A binder at this site on a bacterial FMN-binding flavin reductase domain protein had a mixed surface to satisfy: aromatic rings to cover, charged side chains to accommodate, and backbone groups that would need new partners if stripped of water.

Target sequence: MGLQKLITQYIPQGVYVITVRHGEKINGMTAAWVGQVSFKPRLLSVAIAPQRYTYELLKESGVFCINVLGEDQVDLARHFGFKSGRDENKFEGVPYLNALKGSPVLKVAIAYFECTVVSTCEAGDHVLFIGEVGDYAVQVEGAKPLIFRWNDYFGGVEA

Starting minibinder, 83 residues: GLPAKARAYRDAYTGQEYLGVEFIEEDGDTRAALFSYDPDRDEFYPGNFMLDADDFVFDIEREQDGDEVRYRVVVRPRTDDDR

Computed backbone of the complex, before any changes:
């Protein structure tokens, strides 16, 4: 088993859709590298590669929303993770509302946290965006968060 | 080619066919790449994904026999001769 699969196995992650808005442009991107990094103020982080369309929008807006996916929403995670939003509307057929600062909030997400960026940190091939939590809500009480599993997205099923 | 496995996915919202390819580099590390299928051209093109696989060449053949689809995937390191 290679190092990346070992990391995934022993450092479990949730699955989130990061949504951003800048002007008329919106995007959503599936991410697993989300974490809390401070209690006071409440800061959440997300690692985003500079090549992503979400990165470009987030650099301009300074605001991102973390949409928490539930354990039965792997299809939604694939949808936002596999598709580029640069030339395609990922939100077609996916109901959403706007958080206080305008970030799309997926209506079916189990919870969301809209964050305003307070700092960034280069982290190898990603940039860590650190944001203070503002608007937030639980949208599905008692639902269990989706845990990232490699085989939900990659690898073959042996016959 | 490098050891590789592939799995097809269909986007539940758009119907777009994707092929996820897992492969093992010469140093033993596991890598992944994602491809979108264009049915009009019968071609695969790179999907948007977190892991960069530009250093590799992916030869993908898709065969449809009735309702069944089969994939053949060969993965190898890219060389200067690859265009």
């Amino acid at each position: 088993m290679g190092l990346q699969k070992l990391i995934t196995q022993y450092i479990p992650q949730g699955v989130y859709v990061i949504t951003v808005r800048h002007g008329e442009k919106i995007n959503g991107m599936t991410a697993a590298w989300v974490g809390q990094v401070s209690f006071k103020p409440r800061l959440l982080s997300v690692a985003i590669a500079p090549q992503r369309y979400t990165y470009e929008l987030l650099k301009e807006s300074g605001v991102f929303c973390i949409n928490v996916l539930g354990e039965d929403q792997v299809d939604l995670a694939r949808h936002f993770g596999f598709k580029s939003g640069r030339d395609e509307n990922k939100f077609e057929g996916v109901p959403y509302l706007n958080a206080l600062k305008g970030s799309p909030v997926l209506k079916v997400a189990i919870a969301y946290f809209e964050c305003t960026v307070v700092s960034t940190c280069e982290a190898g091939d990603h940039v860590l965006f650190i944001g203070e939590v503002g608007d937030y809500a639980v949208q599905v009480e008692g639902a269990k968060p989706l845990i990232f599993r490699w085989n939900d997205y990659f690898g073959g099923v042996e016959a | 080619g490098l050891p590789a496995k592939a799995r097809a996915y269909r986007d539940a919202y758009t119907g777009q066919e994707y092929l996820g390819v897992e492969f093992i580099e010469e140093d033993g590390d596991t890598r992944a790449a994602l491809f979108s299928y264009d049915p009009d051209r019968d071609e695969f093109y790179p999907g948007n994904f977190m892991l960069d696989a530009d250093d590799f060449v992916f030869d993908i053949e898709r065969e449809q026999d009735g309702d069944e689809v089969r994939y053949r995937v060969v993965v190898r390191p890219r060389t200067d001769d690859d265009r």

All structures and binding effects here were model predictions, and experiments might show something different. Each design was made from and compared with the parent, the best design up to that point. Swaps always refer to binder residues.

The first swap, L51W, enlarged a loop leucine that only grazed target R52 and W150. It was expected to make little difference, and the parent stayed. The tryptophan reached target Q4, F148 and F154, but the added contact brought no evident benefit.

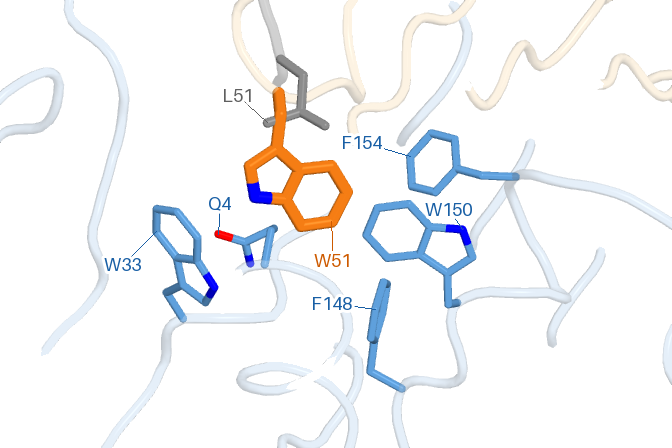
L51W near target Q4, F148 and F154, with the old side chain gray, the new one orange and target residues blue. Each close-up shows one of several predicted models, with close polar atoms joined by dashes; a bond that most other predictions lack is treated as absent in the text.

R7Q replaced a first-strand arginine that hydrogen-bonded to the backbone of target N151, touched V157 and sat near the like charge of R78. Predicted binding was about unchanged. Glutamine rested on target G155, and relief from repulsion may have offset the lost contacts.

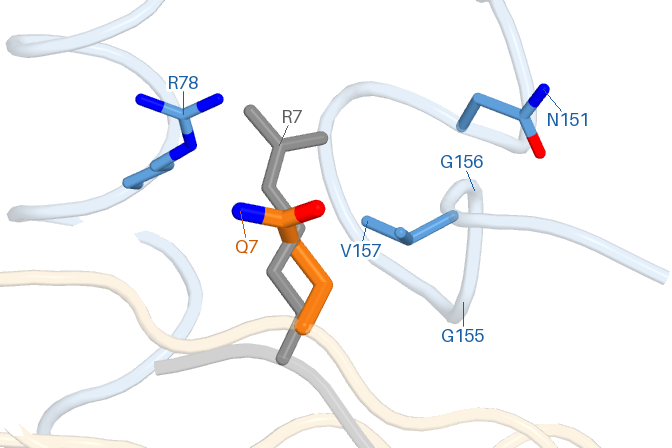
R7Q beside target R78, N151, G155 and V157.

Y9L/E22L altered two strands. The tyrosine had lain against target R78, F82 and Y153 and bonded to the backbone of Y153 and F154; the glutamate had paired with target K5, bonded to W150 and touched G155. Together the swaps were expected to hurt badly. No reliable pose emerged, perhaps because leucine could replace none of those polar interactions, though neither swap could be blamed alone.

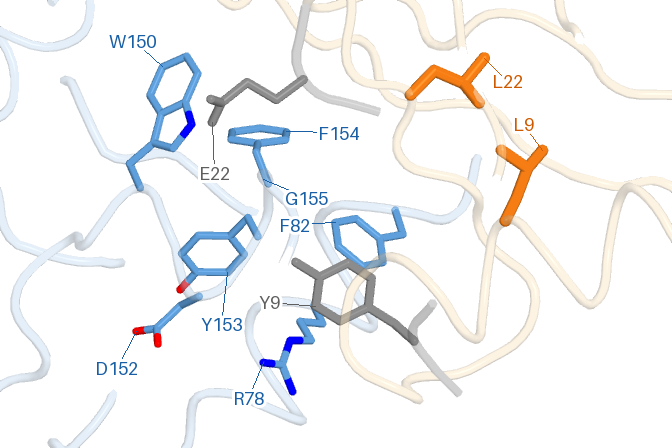
Y9L/E22L laid onto the parent's pose, near target R78, F82, W150 and Y153.

N48E changed a loop asparagine that hydrogen-bonded to target R52 and touched S84. This was expected to help greatly, and the design became the parent. Glutamate formed a salt bridge with target K90 and hydrogen bonds to N27, T54 and the backbone of Y53 and T54. Its reach and charge probably suited this cluster of donors. Elsewhere, binder A4 and A6 gained backbone pairing with the target's tail.

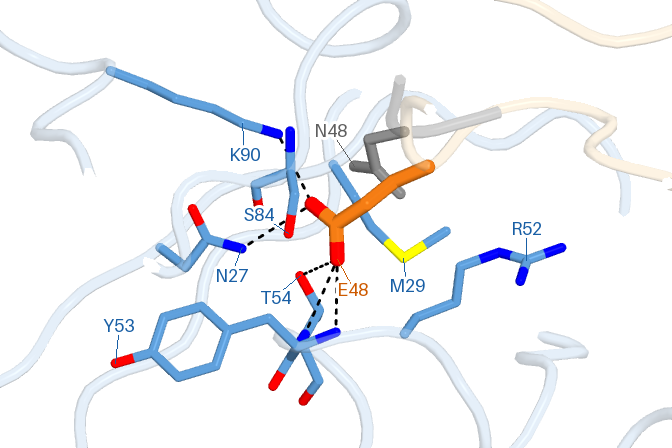
N48E among target N27, Y53, T54 and K90, with the old binder laid onto the new pose.

Y18L/M50Q replaced a second-strand tyrosine resting on target F82 and a loop methionine against target F148, W150 and F154. The pair was expected to help and was carried forward. Leucine met target R78, F82 and K83, while glutamine hydrogen-bonded to the backbone of target A32, W33 and A47. An amide can both donate and accept, which plausibly suited that backbone, but either swap could have supplied the gain.

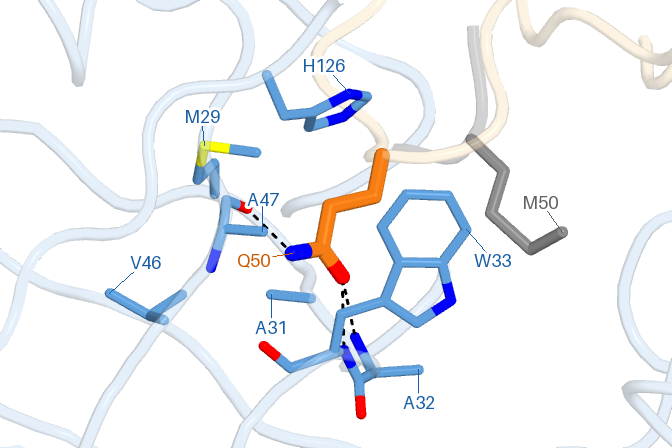
M50Q with target A31, A32, W33, A47 and H126.

In D29F/A32T, both on the third strand, the aspartate had bonded to the backbone of target L3 and Q4, and the alanine had sat against target W150 and F154. The combination was expected to hurt. Phenylalanine touched target L3 without the hydrogen bonds, and threonine kept the aromatic neighbors. Lost bonding or crowding could have been responsible.

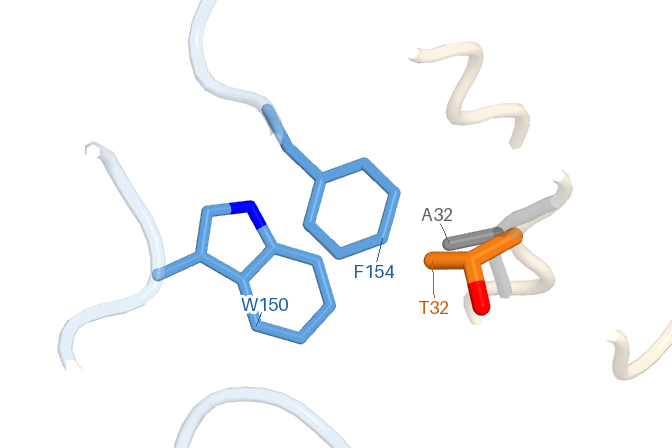
A32T against target W150 and F154.

E48I replaced the glutamate linked to target N27, T54 and K90. A large loss in binding was predicted. Isoleucine still touched target M29, R52 and S84 and kept the backbone bond to G81, but the side-chain hydrogen bonds and salt bridge vanished, suggesting that filling the space was not enough.

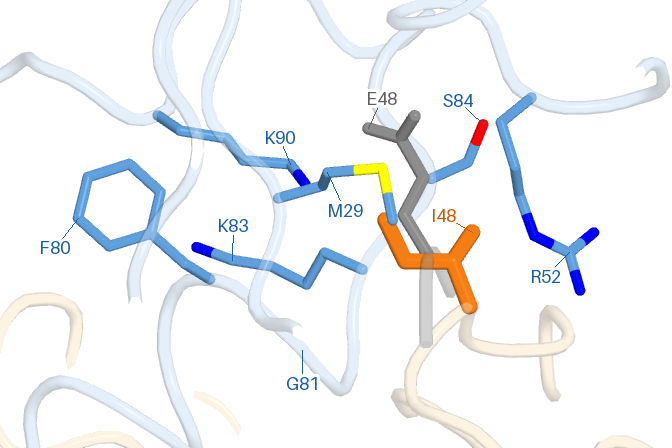
E48I near target M29, R52, G81, S84 and K90.

Y13R/E48D shortened that same glutamate and replaced a loop tyrosine lying on target L76, H79 and V94. These swaps were expected to hurt. Arginine lost target L76, while aspartate kept target N27 and K90 but no longer reached Y53 or T54. The shorter acid may have fallen short, although its effect was not separated from the arginine's.

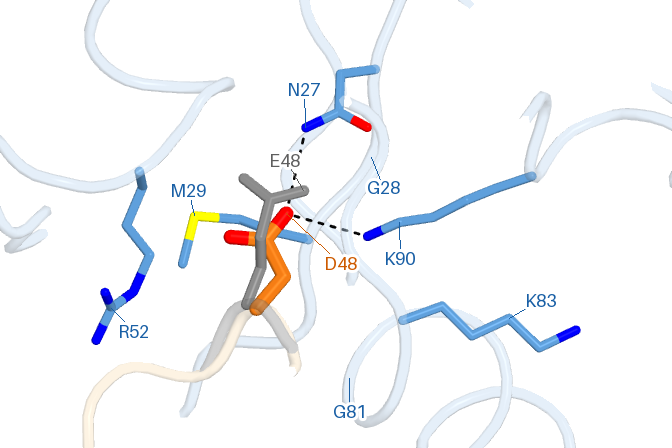
E48D near target N27, M29, G81 and K90.

Q50P put proline in place of the glutamine bonded to the backbone of target A32, W33 and A47. Predicted binding weakened. Proline merely touched target M29 and A31, and the likely cost was its inability to donate hydrogen bonds from either side chain or backbone.

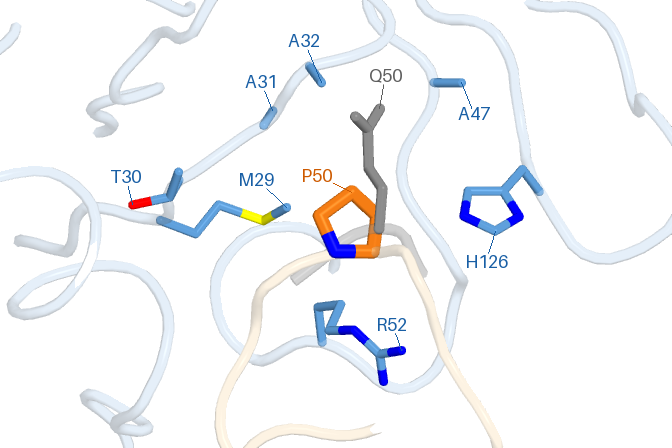
Q50P with target M29, A31, A32, A47 and H126.

L34Y enlarged a third-strand leucine nestled against target G81, F82 and F154. The swap was expected to hurt. Tyrosine retained only target F82, so its longer, rigid side chain probably fitted this space less well.

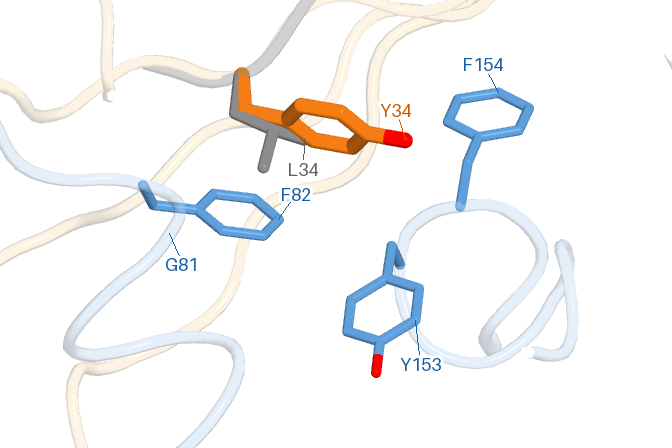
L34Y beside target G81, F82, Y153 and F154.

D11L removed a first-strand aspartate that hydrogen-bonded to target H79 and formed a salt bridge with K83. It was expected to hurt severely. The binder could not be placed with confidence, so the reason remained an inference: leucine offered those polar partners neither charge nor an acceptor.

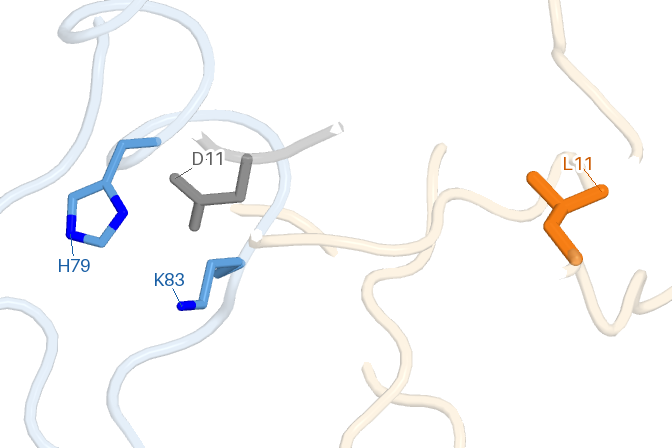
D11L laid onto the parent's pose, beside target H79 and K83.

F49D exchanged a loop phenylalanine that lay against target T30, F148 and F154. Modelled binding fell. Aspartate gained a salt bridge to target R52, but binder D54 lost its own to that arginine. The design apparently gave up nonpolar packing just to trade one ion pair for another.

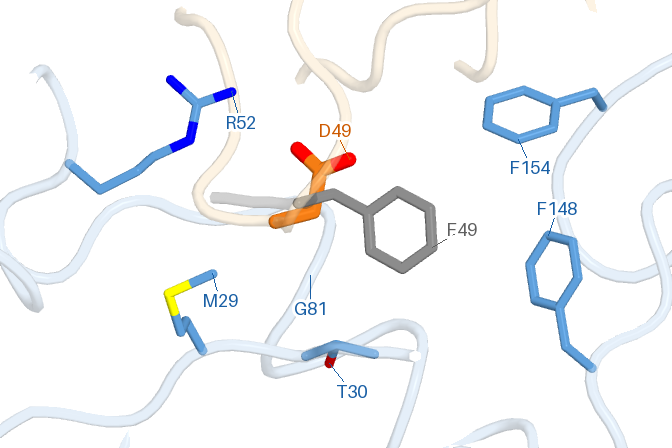
F49D with target T30, R52, F148 and F154.

T30V turned a hydroxyl into a methyl on the third strand, where threonine touched target K5 and W150. This was expected to hurt. Valine kept those neighbors and added target Q4, so local contacts did not explain the result, though binder F49 did lose touch with target R52 and F154.

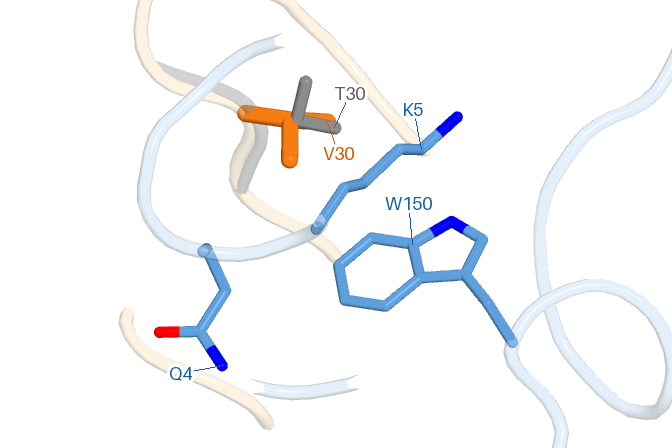
T30V near target Q4, K5 and W150.

D29T/D52N replaced the aspartate bonded to the backbone of target L3 and Q4, along with a loop aspartate that brushed target R52. The design was expected neither to help nor to hurt, and was not kept. Threonine made no lasting contact and asparagine still only brushed the arginine. The swaps could each have been neutral, or could have cancelled.

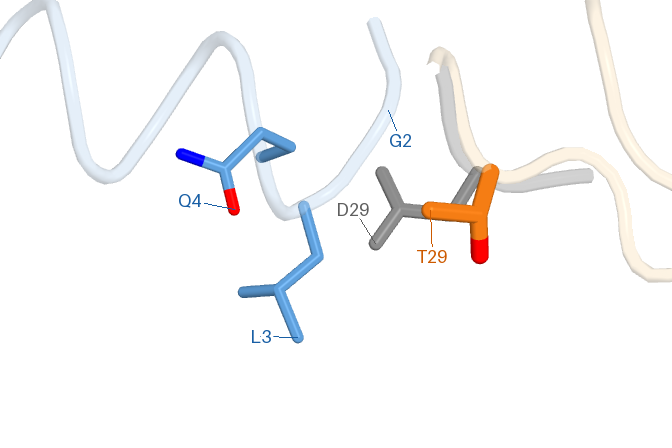
D29T beside target G2, L3 and Q4.

R72I changed a sixth-strand arginine in marginal contact with target A159. The prediction was for weaker binding. Isoleucine had no steady partner on the target, and so small a change in contacts offered no clear explanation.

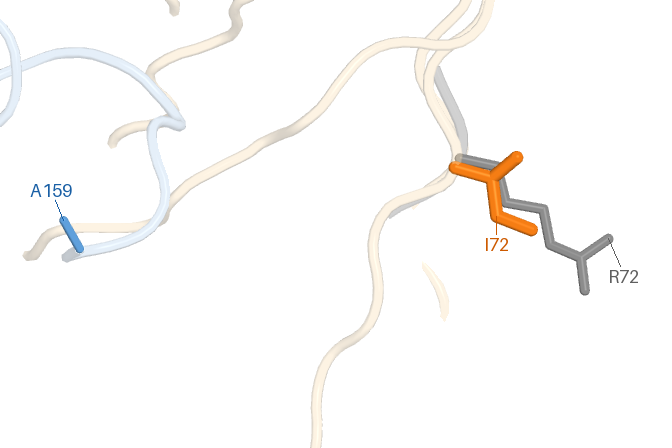
R72I near target A159.

G47L added a side chain to a loop glycine that skimmed target G81 through S84. It was expected to hurt a great deal. Leucine met target G81 and F82, but binder D11 lost its salt bridge to target K83, and binder S36 its backbone bond to target F82. The bulk probably pushed the surfaces apart.

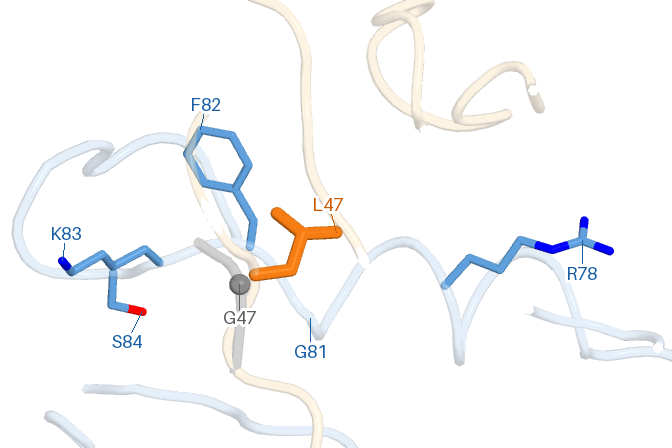
G47L against target G81, F82, K83 and S84.

E48F put a ring in place of the glutamate bonded to target N27, T54 and K90. The change was expected to hurt. Phenylalanine lay against target R52 and S84 and, like isoleucine, presumably suffered from losing the polar network. The contacts did not show why its penalty was smaller.

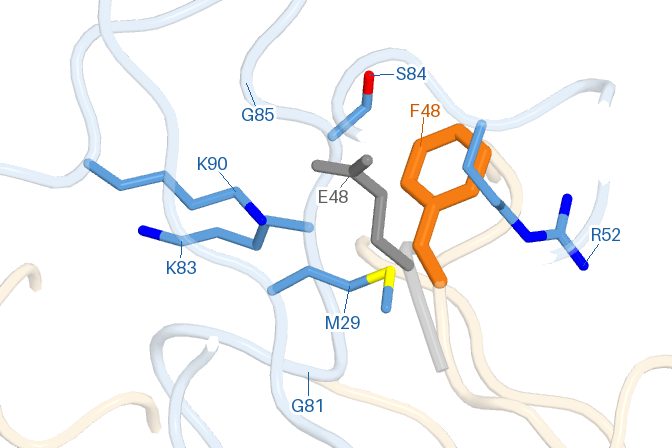
E48F near target R52, G81, S84 and K90.

D52N alone neutralized the loop aspartate at the fringe of target R52. It was expected to help, and was kept. The asparagine's backbone hydrogen-bonded to that arginine, and binder T14 gained a bond to target K83, perhaps through a small shift in pose. In hindsight, D29T had probably cancelled this benefit in the paired design.

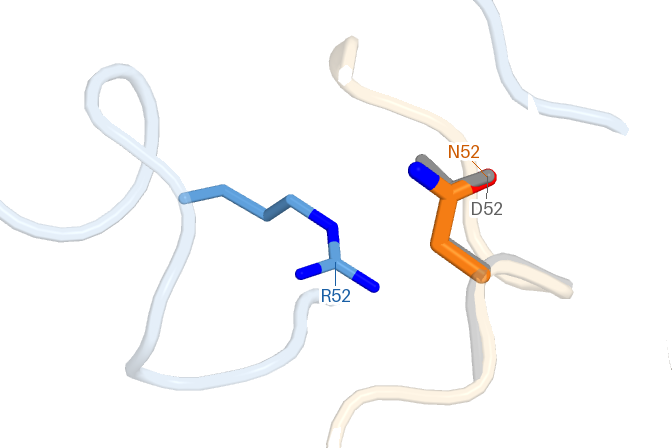
D52N beside target R52.

That design was the best overall, carrying Y18L/N48E/M50Q/D52N, with a confidently modelled interface and predicted binding far better than the start's.

Final sequence: GLPAKARAYRDAYTGQELLGVEFIEEDGDTRAALFSYDPDRDEFYPGEFQLNADDFVFDIEREQDGDEVRYRVVVRPRTDDDR

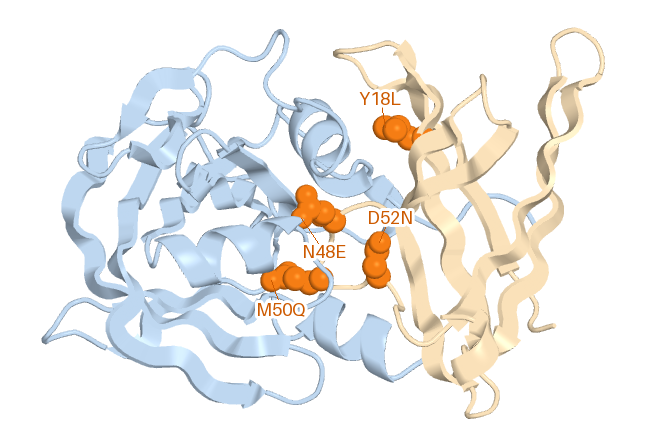
The whole final complex, with the target pale blue, the binder pale orange and side chains that differ from the start as orange spheres.

The predictions favored, above all, a glutamate at binder position 48, with the length and charge to join target N27, T54 and K90. Around it they preferred glycine at 47, phenylalanine at 49 against target F148 and F154, and asparagine over aspartate at 52. Glutamine at 50, bonding to target backbone, was favored together with leucine at 18. On the binder's strands they favored aspartate at 11 for target H79 and K83, leucine at 34, threonine at 30, probably aspartate at 29, and Y9 and E22, which were tested only together. The main things to avoid were hydrophobic replacements for hydrogen-bonding side chains, added bulk at 34 or 47, and an acid in place of the ring at 49.